# A nanobody against a PsiF repeat protein

The surface this nanobody covered was mostly helical, with charged and aromatic side chains set among smaller residues and a short loop at the end of the chain. It belonged to a PsiF repeat protein from Ramlibacter, and the sequence used may be only one domain. All structures and binding effects described here were computed, and none was measured.

Target sequence: MKKIAAVVAMTVISIGVQATDLKEPTPQQQLATTCNAEAHYRELKGQDRNRFVSSCLSEGRKRQGEVMKSCNEAAQYKKADERRKFMAECQRG

Starting nanobody: QVQLVESGGGLVQVGGSLRLSCVVSGSYSIHSTMGWYRQAPGKRREMVADIGSDGSTNYAGSVKGRFTISRDNAKKTSYLQMNNVKPEDTGVYYCRLESIFEYWGQGTQVTVSS

Modelled complex:
């Protein structure tokens, strides 16, 4: 069965894809969404899925900490408003 | 799903300039390195440039001083500005996103003509 078999649940509803009015997800929400979506895309099941998602979340949290450190170093001489904007964009990247 | 879409490729004269763009769609980029790679016919794919979310950059020696990589995290886009292009810059340019997982675009052709 090709990709379109679940078309009603997907994307033909372009309105759902037009999420320009929605709040942008937090990095934590993005991590969870990414890990679960990737497990689904790889068709992982049972124990294999649980291990994959757990490892993915753990690695993602570690990378979030590393990015925070790098962003802080890159922003160390930026002024208040400039620093705030830079940090928001840097951590989302 | 994460998809990477390159644009901006095409024909450019020796010494000219071209700007490539890569937009990440279907997901977000967290804590990622965005990069550009290229492959000429009969050669291995090689790194051209990459850039971290904090703006740190790396370049292949063959393009340093001529190419500039940049990114816009809000737009989930990376750019490769190619200046003073040479015949050896001809090839298919691939966008790469590396975070927890590695993603590649389908490539865009750049052809440098005299």
């Amino acid at each position: 069965m090709k990709k379109i078999a679940a078309v009603v649940a997907m994307t033909v509803i372009s309105i759902g894809v037009q999420a320009t009015d929605l709040k942008e997800p937090t990095p934590q929400q993005q991590l969870a969404t990414t890990c679960n979506a990737e497990a689904h895309y790889r068709e992982l099941k049972g124990q294999d899925r649980n291990r994959f998602v757990s490892s993915c979340l753990s690695e993602g949290r570690k990378r979030q900490g590393e990015v925070m450190k790098s962003c802080n170093e890159a922003a160390q001489y930026k002024k208040a408003d400039e620093r705030r904007k830079f940090m928001a964009e840097c951590q989302r990247g | 799903q994460v998809q990477l879409v390159e644009s901006g490729g095409g024909l450019v004269q020796v010494g000219g300039s071209l700007r490539l763009s890569c937009v990440v769609s279907g997901s977000y980029s967290i804590h990622s390195t965005m990069g550009w790679y290229r492959q000429a016919p009969g050669k291995r794919r090689e790194m051209v440039a990459d850039i971290g979310s904090d703006g740190s950059t790396n370049y292949a020696g063959s393009v340093k001083g001529r190419f500039t990589i940049s990114r816009d995290n809000a737009k989930k886009t990376s750019y490769l500005q190619m200046n003073n292009v040479k015949p050896e810059d001809t090839g298919v340019y691939y966008c790469r996103l590396e975070s927890i997982f590695e993603y590649w675009g389908q490539g865009t052709q750049v052809t440098v003509s005299s």

Numbering runs sequentially along each chain and follows no antibody scheme. In the starting model, the binder's CDR3 laid Ile100 against target Cys56, Glu59 and Gly60, and Phe101 against target Glu38, Arg42, Phe52 and Cys56. In CDR1, His31 rested on target Arg63 and Val67, while CDR2 and the framework added contacts at the edges. Every mutation below was in the binder, and each design was built on and compared with the current lead, the best design up to that point.

## Ser99→Trp and Tyr103→Arg

Ser99→Trp with Tyr103→Arg made predicted binding much stronger, and this design became the current lead. Ser99 had hydrogen-bonded through its backbone to target Arg63, whereas the tryptophan laid its broad ring against Arg63 and Val67. Tyr103's hydrogen bond to target Glu38 gave way to a salt bridge from the arginine, which also packed against target Tyr41.

The pose shifted as well. Binder His31 gained a hydrogen bond to the backbone of target Cys90, while binder Ser53 and Asn73 lost their contacts near the target's C-terminus. Added burial and charge pairing could both have helped, but their shares could not be separated.

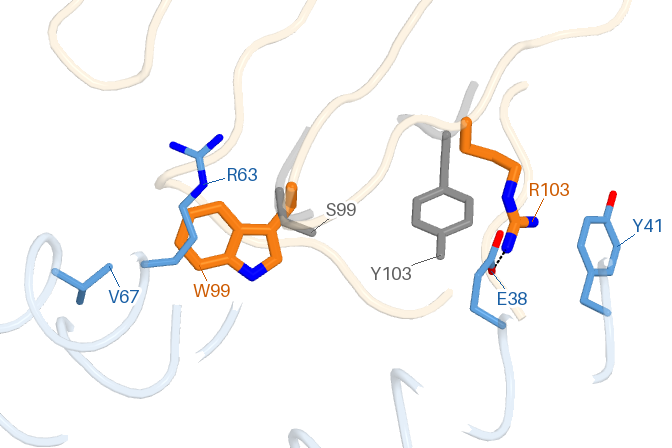
Ser99→Trp and Tyr103→Arg with target Glu38, Tyr41, Arg63 and Val67; old side chains are gray, new ones orange and target residues blue. These views use one predicted model apiece and draw its polar contacts as dashes; the text goes by what most predictions agree on, which may be fewer bonds.

## Ile30→Tyr and Ile100→Trp

Predicted binding was much weaker with Ile30→Tyr and Ile100→Trp, so the current lead stayed. Ile30 had rested on target Gly93, and Ile100 on target Cys56, Glu59 and Gly60. Both replacements added aromatic bulk, but the variant could not be placed reliably, leaving no new contacts to explain the loss.

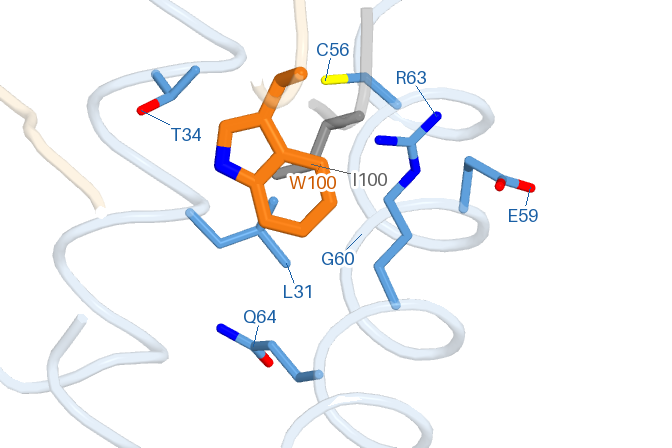
Ile100→Trp with target Leu31, Thr34, Cys56, Glu59, Gly60, Arg63 and Gln64.

## Ser29→Asp, Ile30→Leu and Phe101→Trp

Combining Ser29→Asp, Ile30→Leu and Phe101→Trp greatly weakened predicted binding. The CDR1 residues had sat by target Gly93, Ser29 only marginally, while Phe101 lay against target Thr34, Glu38 and Cys56. No dependable pose emerged. The larger ring may have fitted poorly, though either CDR1 mutation could have contributed.

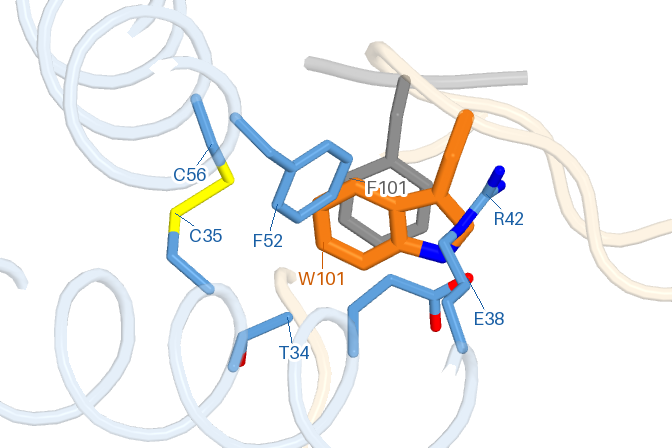
Phe101→Trp with target Thr34, Cys35, Glu38, Arg42, Phe52 and Cys56.

## Ile30→Tyr and Arg103→Ala

With Ile30→Tyr and Arg103→Ala, predicted binding was stronger, and both mutations were carried forward. Tyr30 covered target Gly93 as the isoleucine had; a flat ring can lie close against glycine's exposed backbone. Ala103 gave up the salt bridge to target Glu38 and the packing on Tyr41, and only grazed Arg42.

The binder's N-terminus took up those partners: the Val2 backbone hydrogen-bonded to Glu38, and Gln3 both bonded to and leaned on Tyr41. Removing the long arginine may have made room for this, although neither mutation was tested alone. The gain came despite Trp99 losing its packing on target Arg63 and Val67, and Ile100 leaving target Glu59.

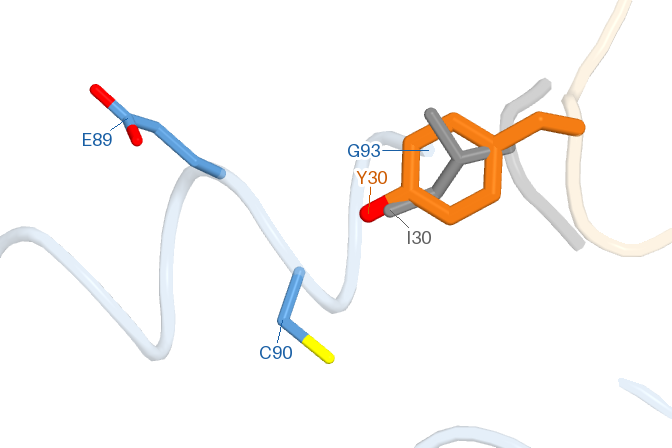
Ile30→Tyr with target Glu89, Cys90 and Gly93.

## Ile100→Trp and Glu102→Asp

The pair Ile100→Trp and Glu102→Asp gave much weaker predicted binding and was set aside. In the current lead, Ile100 met target Leu31, Cys56 and Gly60, and the Glu102 backbone hydrogen-bonded to target Arg42. One side chain grew and the other shortened, but without a credible pose the cause stayed unclear.

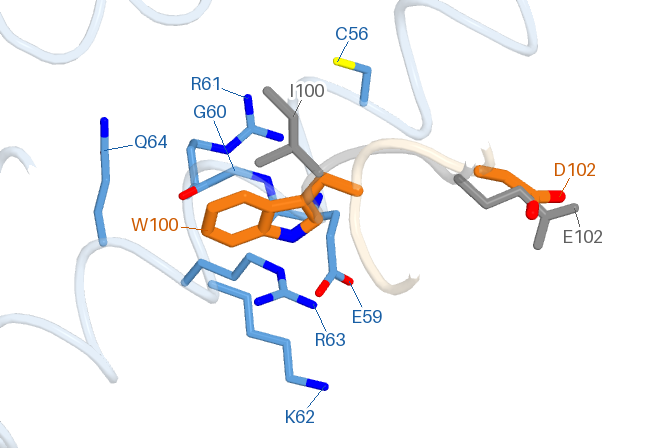
Ile100→Trp and Glu102→Asp laid onto the earlier design's pose, with target Cys56, Glu59, Gly60 and Arg63.

## Tyr30→Phe and Phe101→Met

Predicted binding fell sharply after Tyr30→Phe and Phe101→Met. The first removed a hydroxyl from the ring over target Gly93, and the second put a flexible chain where a rigid ring had met target Glu38 and Phe52. The pose was too uncertain to interpret, though losing aromatic packing was a plausible cost.

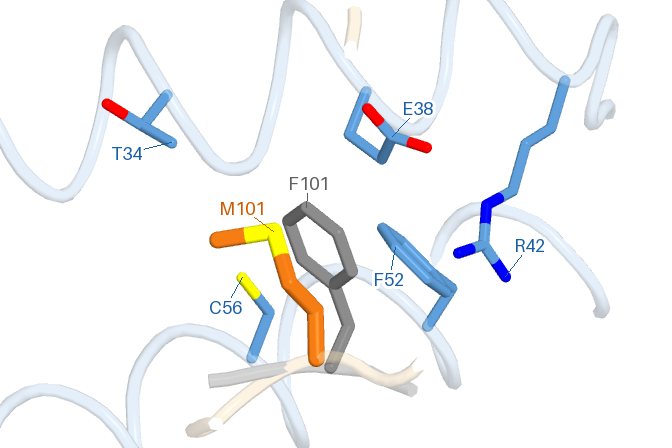
Phe101→Met laid onto the earlier design's pose, with target Thr34, Glu38, Arg42, Phe52 and Cys56.

## Tyr30→Arg and Trp99→Ser

Tyr30→Arg together with Trp99→Ser left predicted binding far weaker. Arg30 kept the contact with target Gly93 and added hydrogen bonds to the backbones of Glu89 and Arg92, but it brought a positive charge close to that arginine. Ser99 retained a backbone hydrogen bond to target Arg63 while losing the tryptophan's packing on Thr34, and binder His31 lost its own backbone bond to Arg63. Repulsion and reduced burial probably outweighed the new bonds.

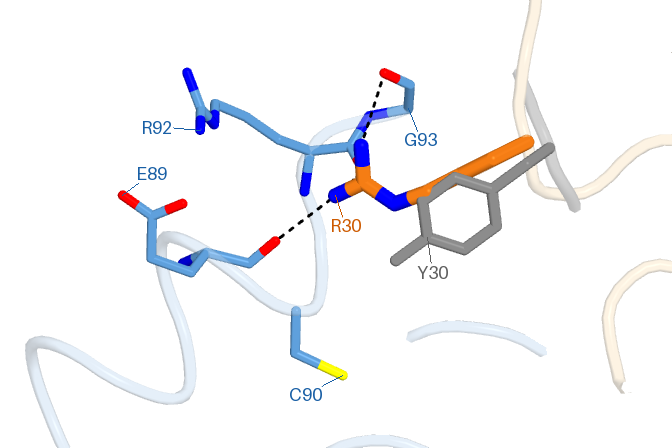
Tyr30→Arg with target Glu89, Cys90, Arg92 and Gly93.

## Tyr28→Pro, Ser29→Gly and Tyr30→Phe

A design with Tyr28→Pro, Ser29→Gly and Tyr30→Phe was predicted to bind much more weakly, and its placement was unresolved. Tyr30 had rested on target Gly93, while Tyr28 and Ser29 only brushed the target's tail. Proline restricts a backbone and glycine loosens it, so the shape of CDR1 may have changed.

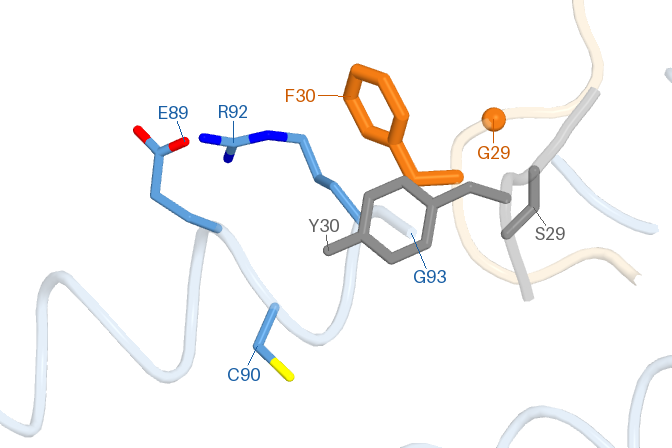
Tyr30→Phe and Ser29→Gly with target Glu89, Cys90, Arg92 and Gly93.

## Tyr30→Asp and Ser32→Ile

Much weaker predicted binding followed Tyr30→Asp and Ser32→Ile. A small acid replaced the ring on target Gly93, and a branched hydrophobe replaced a serine that had scarcely reached target Arg63. Lost cover or crowding might have been responsible, but there was no trustworthy pose to check.

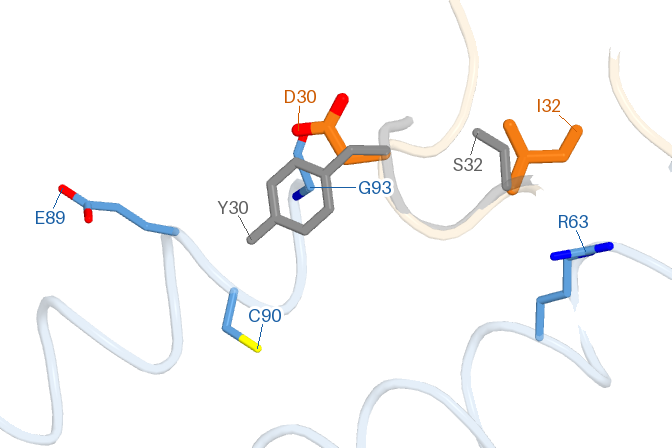
Tyr30→Asp and Ser32→Ile laid onto the earlier design's pose, with target Arg63, Glu89, Cys90 and Gly93.

## Glu102→Met and Ala103→Gly

Glu102→Met plus Ala103→Gly weakened predicted binding markedly and left the pose in doubt. Glu102 had bonded to target Arg42 through its backbone, and Ala103 had hardly touched that residue, so direct side-chain contacts explained little. Removing an acid near the arginine, or loosening CDR3, could have mattered.

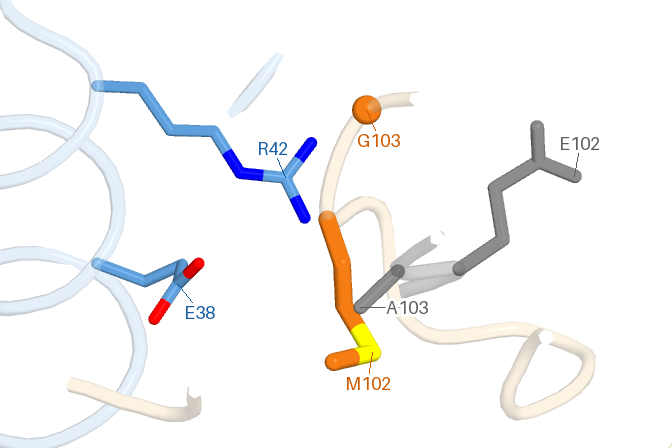
Glu102→Met and Ala103→Gly laid onto the earlier design's pose, with target Glu38 and Arg42.

## His31→Trp and Ile100→Asn

For His31→Trp with Ile100→Asn, predicted binding was far weaker. His31 had packed against target Val67 and hydrogen-bonded to Arg63 and the Cys90 backbone, an arrangement a larger ring might not reproduce. Asparagine put a polar amide where Ile100 had met target Leu31, Cys56 and Gly60. No convincing pose distinguished these possible costs.

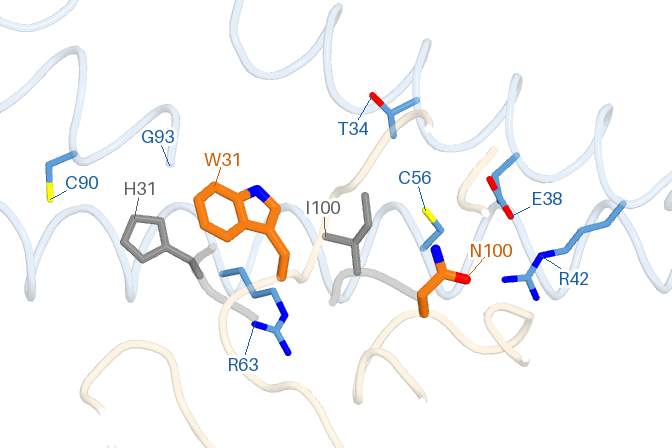
His31→Trp and Ile100→Asn laid onto the earlier design's pose, with target Thr34, Cys56, Arg63, Cys90 and Gly93.

## Tyr30→Ile, Ile100→Phe and Glu102→Gln

Predicted binding dropped steeply with Tyr30→Ile, Ile100→Phe and Glu102→Gln. These restored the original residue by target Gly93, placed a ring near target Leu31 and Gly60, and neutralized the acid near target Arg42. The modelled complex was too uncertain to show which mattered.

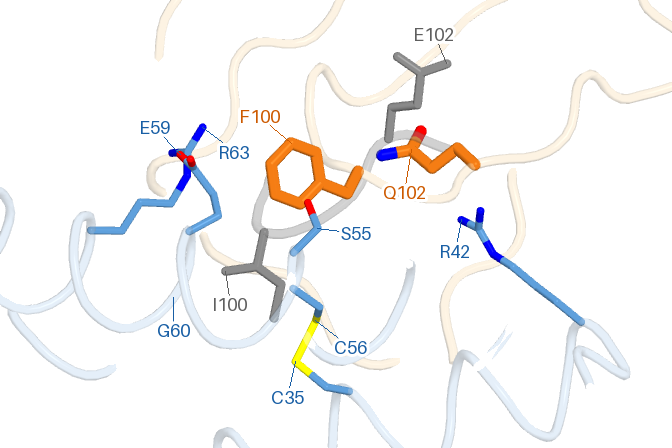
Ile100→Phe and Glu102→Gln laid onto the earlier design's pose, with target Arg42, Cys56, Glu59, Gly60 and Arg63.

## Phe101→Leu and Glu102→Arg

Introducing Phe101→Leu and Glu102→Arg made predicted binding much weaker, with no reliable placement. Leucine offered less surface than the ring that had met target Glu38 and Phe52. The charge reversal beside target Arg42 may also have introduced repulsion.

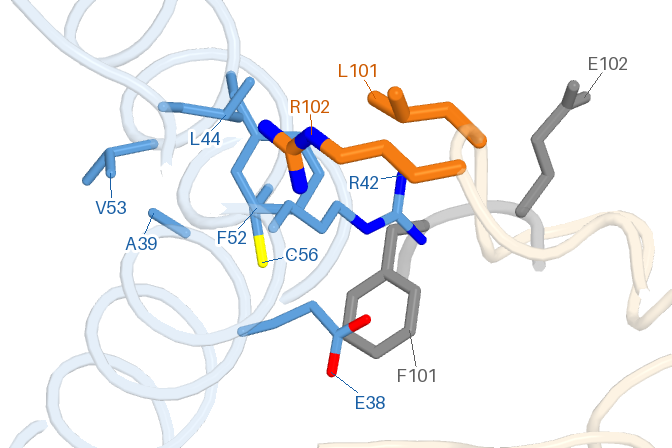
Phe101→Leu and Glu102→Arg laid onto the earlier design's pose, with target Glu38, Arg42, Phe52 and Cys56.

## Tyr30→Asn and Phe101→Leu

The design carrying Tyr30→Asn and Phe101→Leu had far weaker predicted binding. Asn30 still reached target Gly93, but Leu101 lay against target Glu38 and Cys56 and no longer met Phe52. Binder Val2 and Gln3 lost their hold on target Glu38 and Tyr41, while Trp99 regained packing on target Arg63 and Val67. That exchange suggested the contacts around Phe52 and Tyr41 were worth more than those recovered.

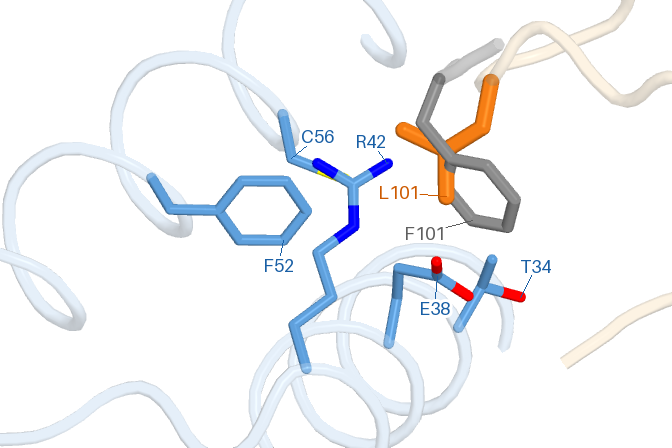
Phe101→Leu with target Thr34, Glu38, Arg42, Phe52 and Cys56.

## Glu98→Lys, Ile100→Trp and Glu102→Asp

Glu98→Lys, Ile100→Trp and Glu102→Asp strengthened predicted binding, giving a new current lead. Trp100 kept the isoleucine's contacts with target Leu31 and Gly60, left Cys56, and spread onto Thr34, Arg63 and Gln64. Glycine leaves room on a helix face that a wide ring can fill. Asp102 preserved the backbone hydrogen bond to target Arg42.

The same mutations at 100 and 102 had given much weaker predicted binding on this very background, so Glu98→Lys made the difference. The contacts did not explain why: like the glutamate, Lys98 only skimmed target Arg63. An indirect effect on the shape or charge of CDR3 was possible.

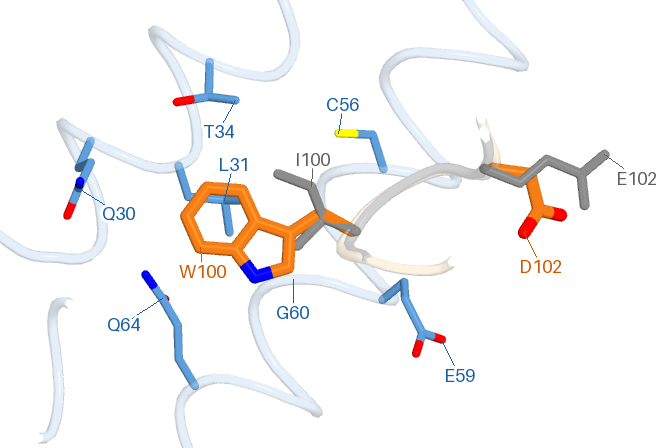
Ile100→Trp and Glu102→Asp with target Gln30, Leu31, Thr34, Cys56, Glu59, Gly60 and Gln64.

## Lys98→Tyr and Asp102→Tyr

With Lys98→Tyr and Asp102→Tyr, predicted binding became much weaker, and the current lead was kept. Bulky rings replaced charged residues at the edge of target Arg63 and beside target Arg42. The variant lacked a credible pose, but the result fitted the idea that these positions supported the loop indirectly.

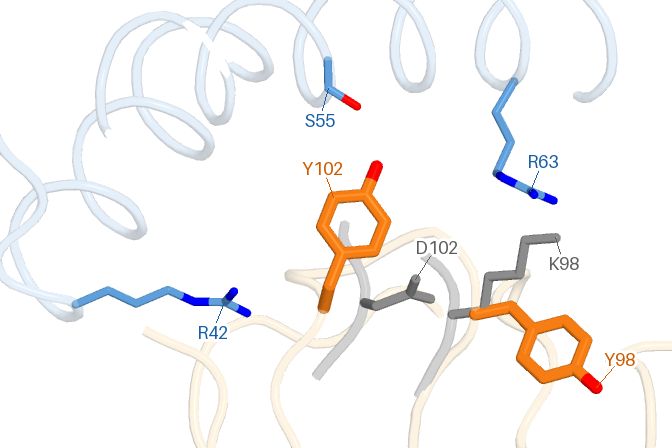
Lys98→Tyr and Asp102→Tyr laid onto the earlier design's pose, with target Arg42, Ser55 and Arg63.

## His31→Trp and Phe101→Leu

A large loss of predicted binding came with His31→Trp and Phe101→Leu. The histidine had engaged target Val67 and the Cys90 backbone, and the phenylalanine target Glu38 and Phe52. Both were reshaped at once, and the uncertain pose could not separate their effects.

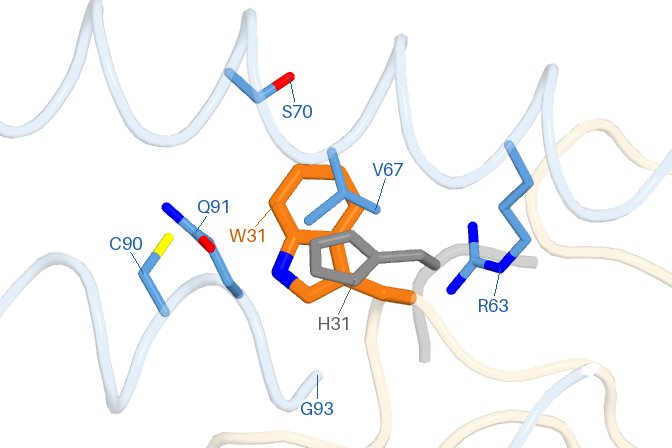
His31→Trp with target Arg63, Val67, Ser70, Cys90, Gln91 and Gly93.

## Tyr30→His and Phe101→Ile

Tyr30→His and Phe101→Ile together were predicted to weaken binding greatly. A smaller, more polar ring replaced the one on target Gly93, and a branched aliphatic chain replaced the ring against target Phe52. Poorer packing was a reasonable guess, though no dependable pose confirmed it.

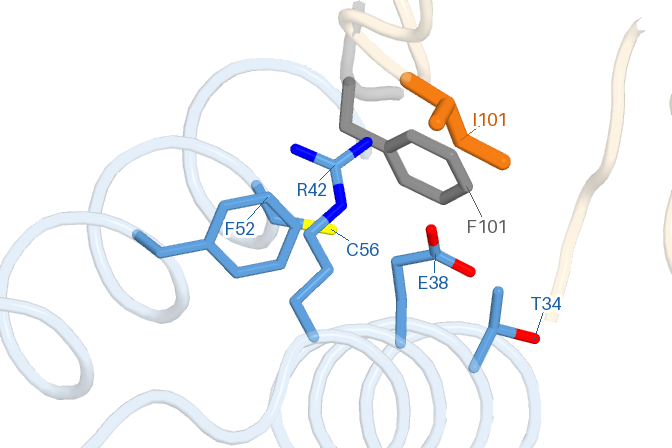
Phe101→Ile laid onto the earlier design's pose, with target Thr34, Glu38, Arg42, Phe52 and Cys56.

## His31→Phe, Phe101→Tyr and Asp102→Ser

Predicted binding was far weaker for His31→Phe, Phe101→Tyr and Asp102→Ser, and the placement was unreliable. Phenylalanine has no side-chain donor to replace His31's bond to the target Cys90 backbone. The other mutations added a hydroxyl near target Phe52 and removed the acid near target Arg42, and any of the three could have contributed.

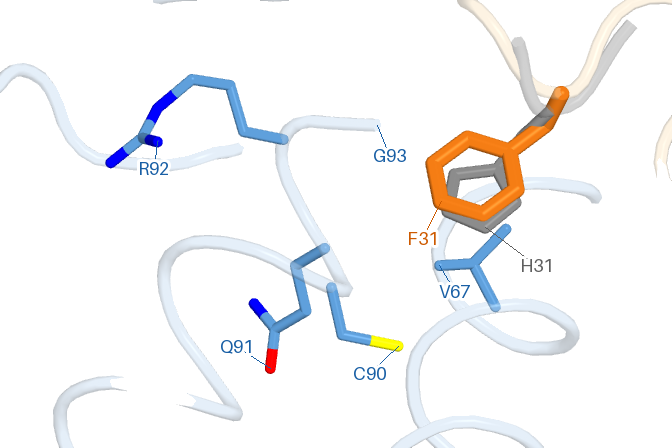
His31→Phe laid onto the earlier design's pose, with target Val67, Cys90, Gln91, Arg92 and Gly93.

## What this target wants from a binder

The best design overall carried Ile30→Tyr, Glu98→Lys, Ser99→Trp, Ile100→Trp, Glu102→Asp and Tyr103→Ala. Its predicted binding was much stronger than that of the starting nanobody, and its interface was modelled with confidence.

Final nanobody: QVQLVESGGGLVQVGGSLRLSCVVSGSYSYHSTMGWYRQAPGKRREMVADIGSDGSTNYAGSVKGRFTISRDNAKKTSYLQMNNVKPEDTGVYYCRLKWWFDAWGQGTQVTVSS

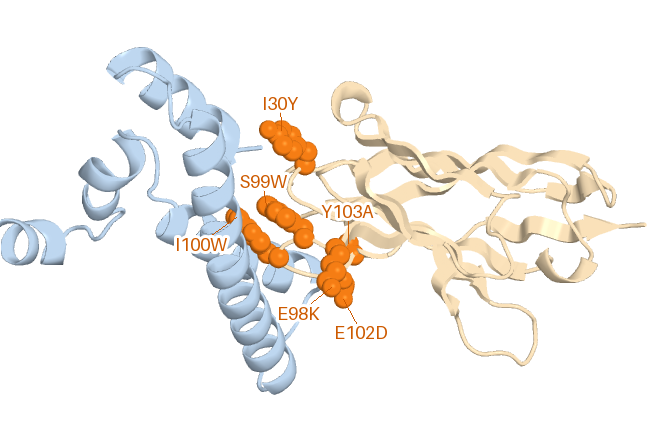
The whole final complex, with the target pale blue, the binder pale orange and side chains that differ from the start as orange spheres.

The predictions favored an aromatic run in CDR3: Trp99 on target Thr34, Trp100 across target Leu31, Thr34, Gly60, Arg63 and Gln64, and Phe101 against target Glu38 and Phe52. Trp100 was favored only in the design that also introduced Lys98. Position 102 bonded to target Arg42 through its backbone and was acidic in every lead. A small residue at 103 accompanied the binder N-terminus settling onto target Glu38 and Tyr41, an arrangement preferred to the one with a salt bridge.

In CDR1, the models favored Tyr30 over target Gly93 and the compact, hydrogen-bonding His31 between target Val67 and the Cys90 backbone, with Ser29 bonding to the backbone of target Arg92.

The predictions argued against replacing Phe101, enlarging His31, exchanging Tyr30, or putting positive charge beside target Arg42 or Arg92. Each of those changes came with other mutations, so these cautions rest on combinations and do not establish the effect of any single residue.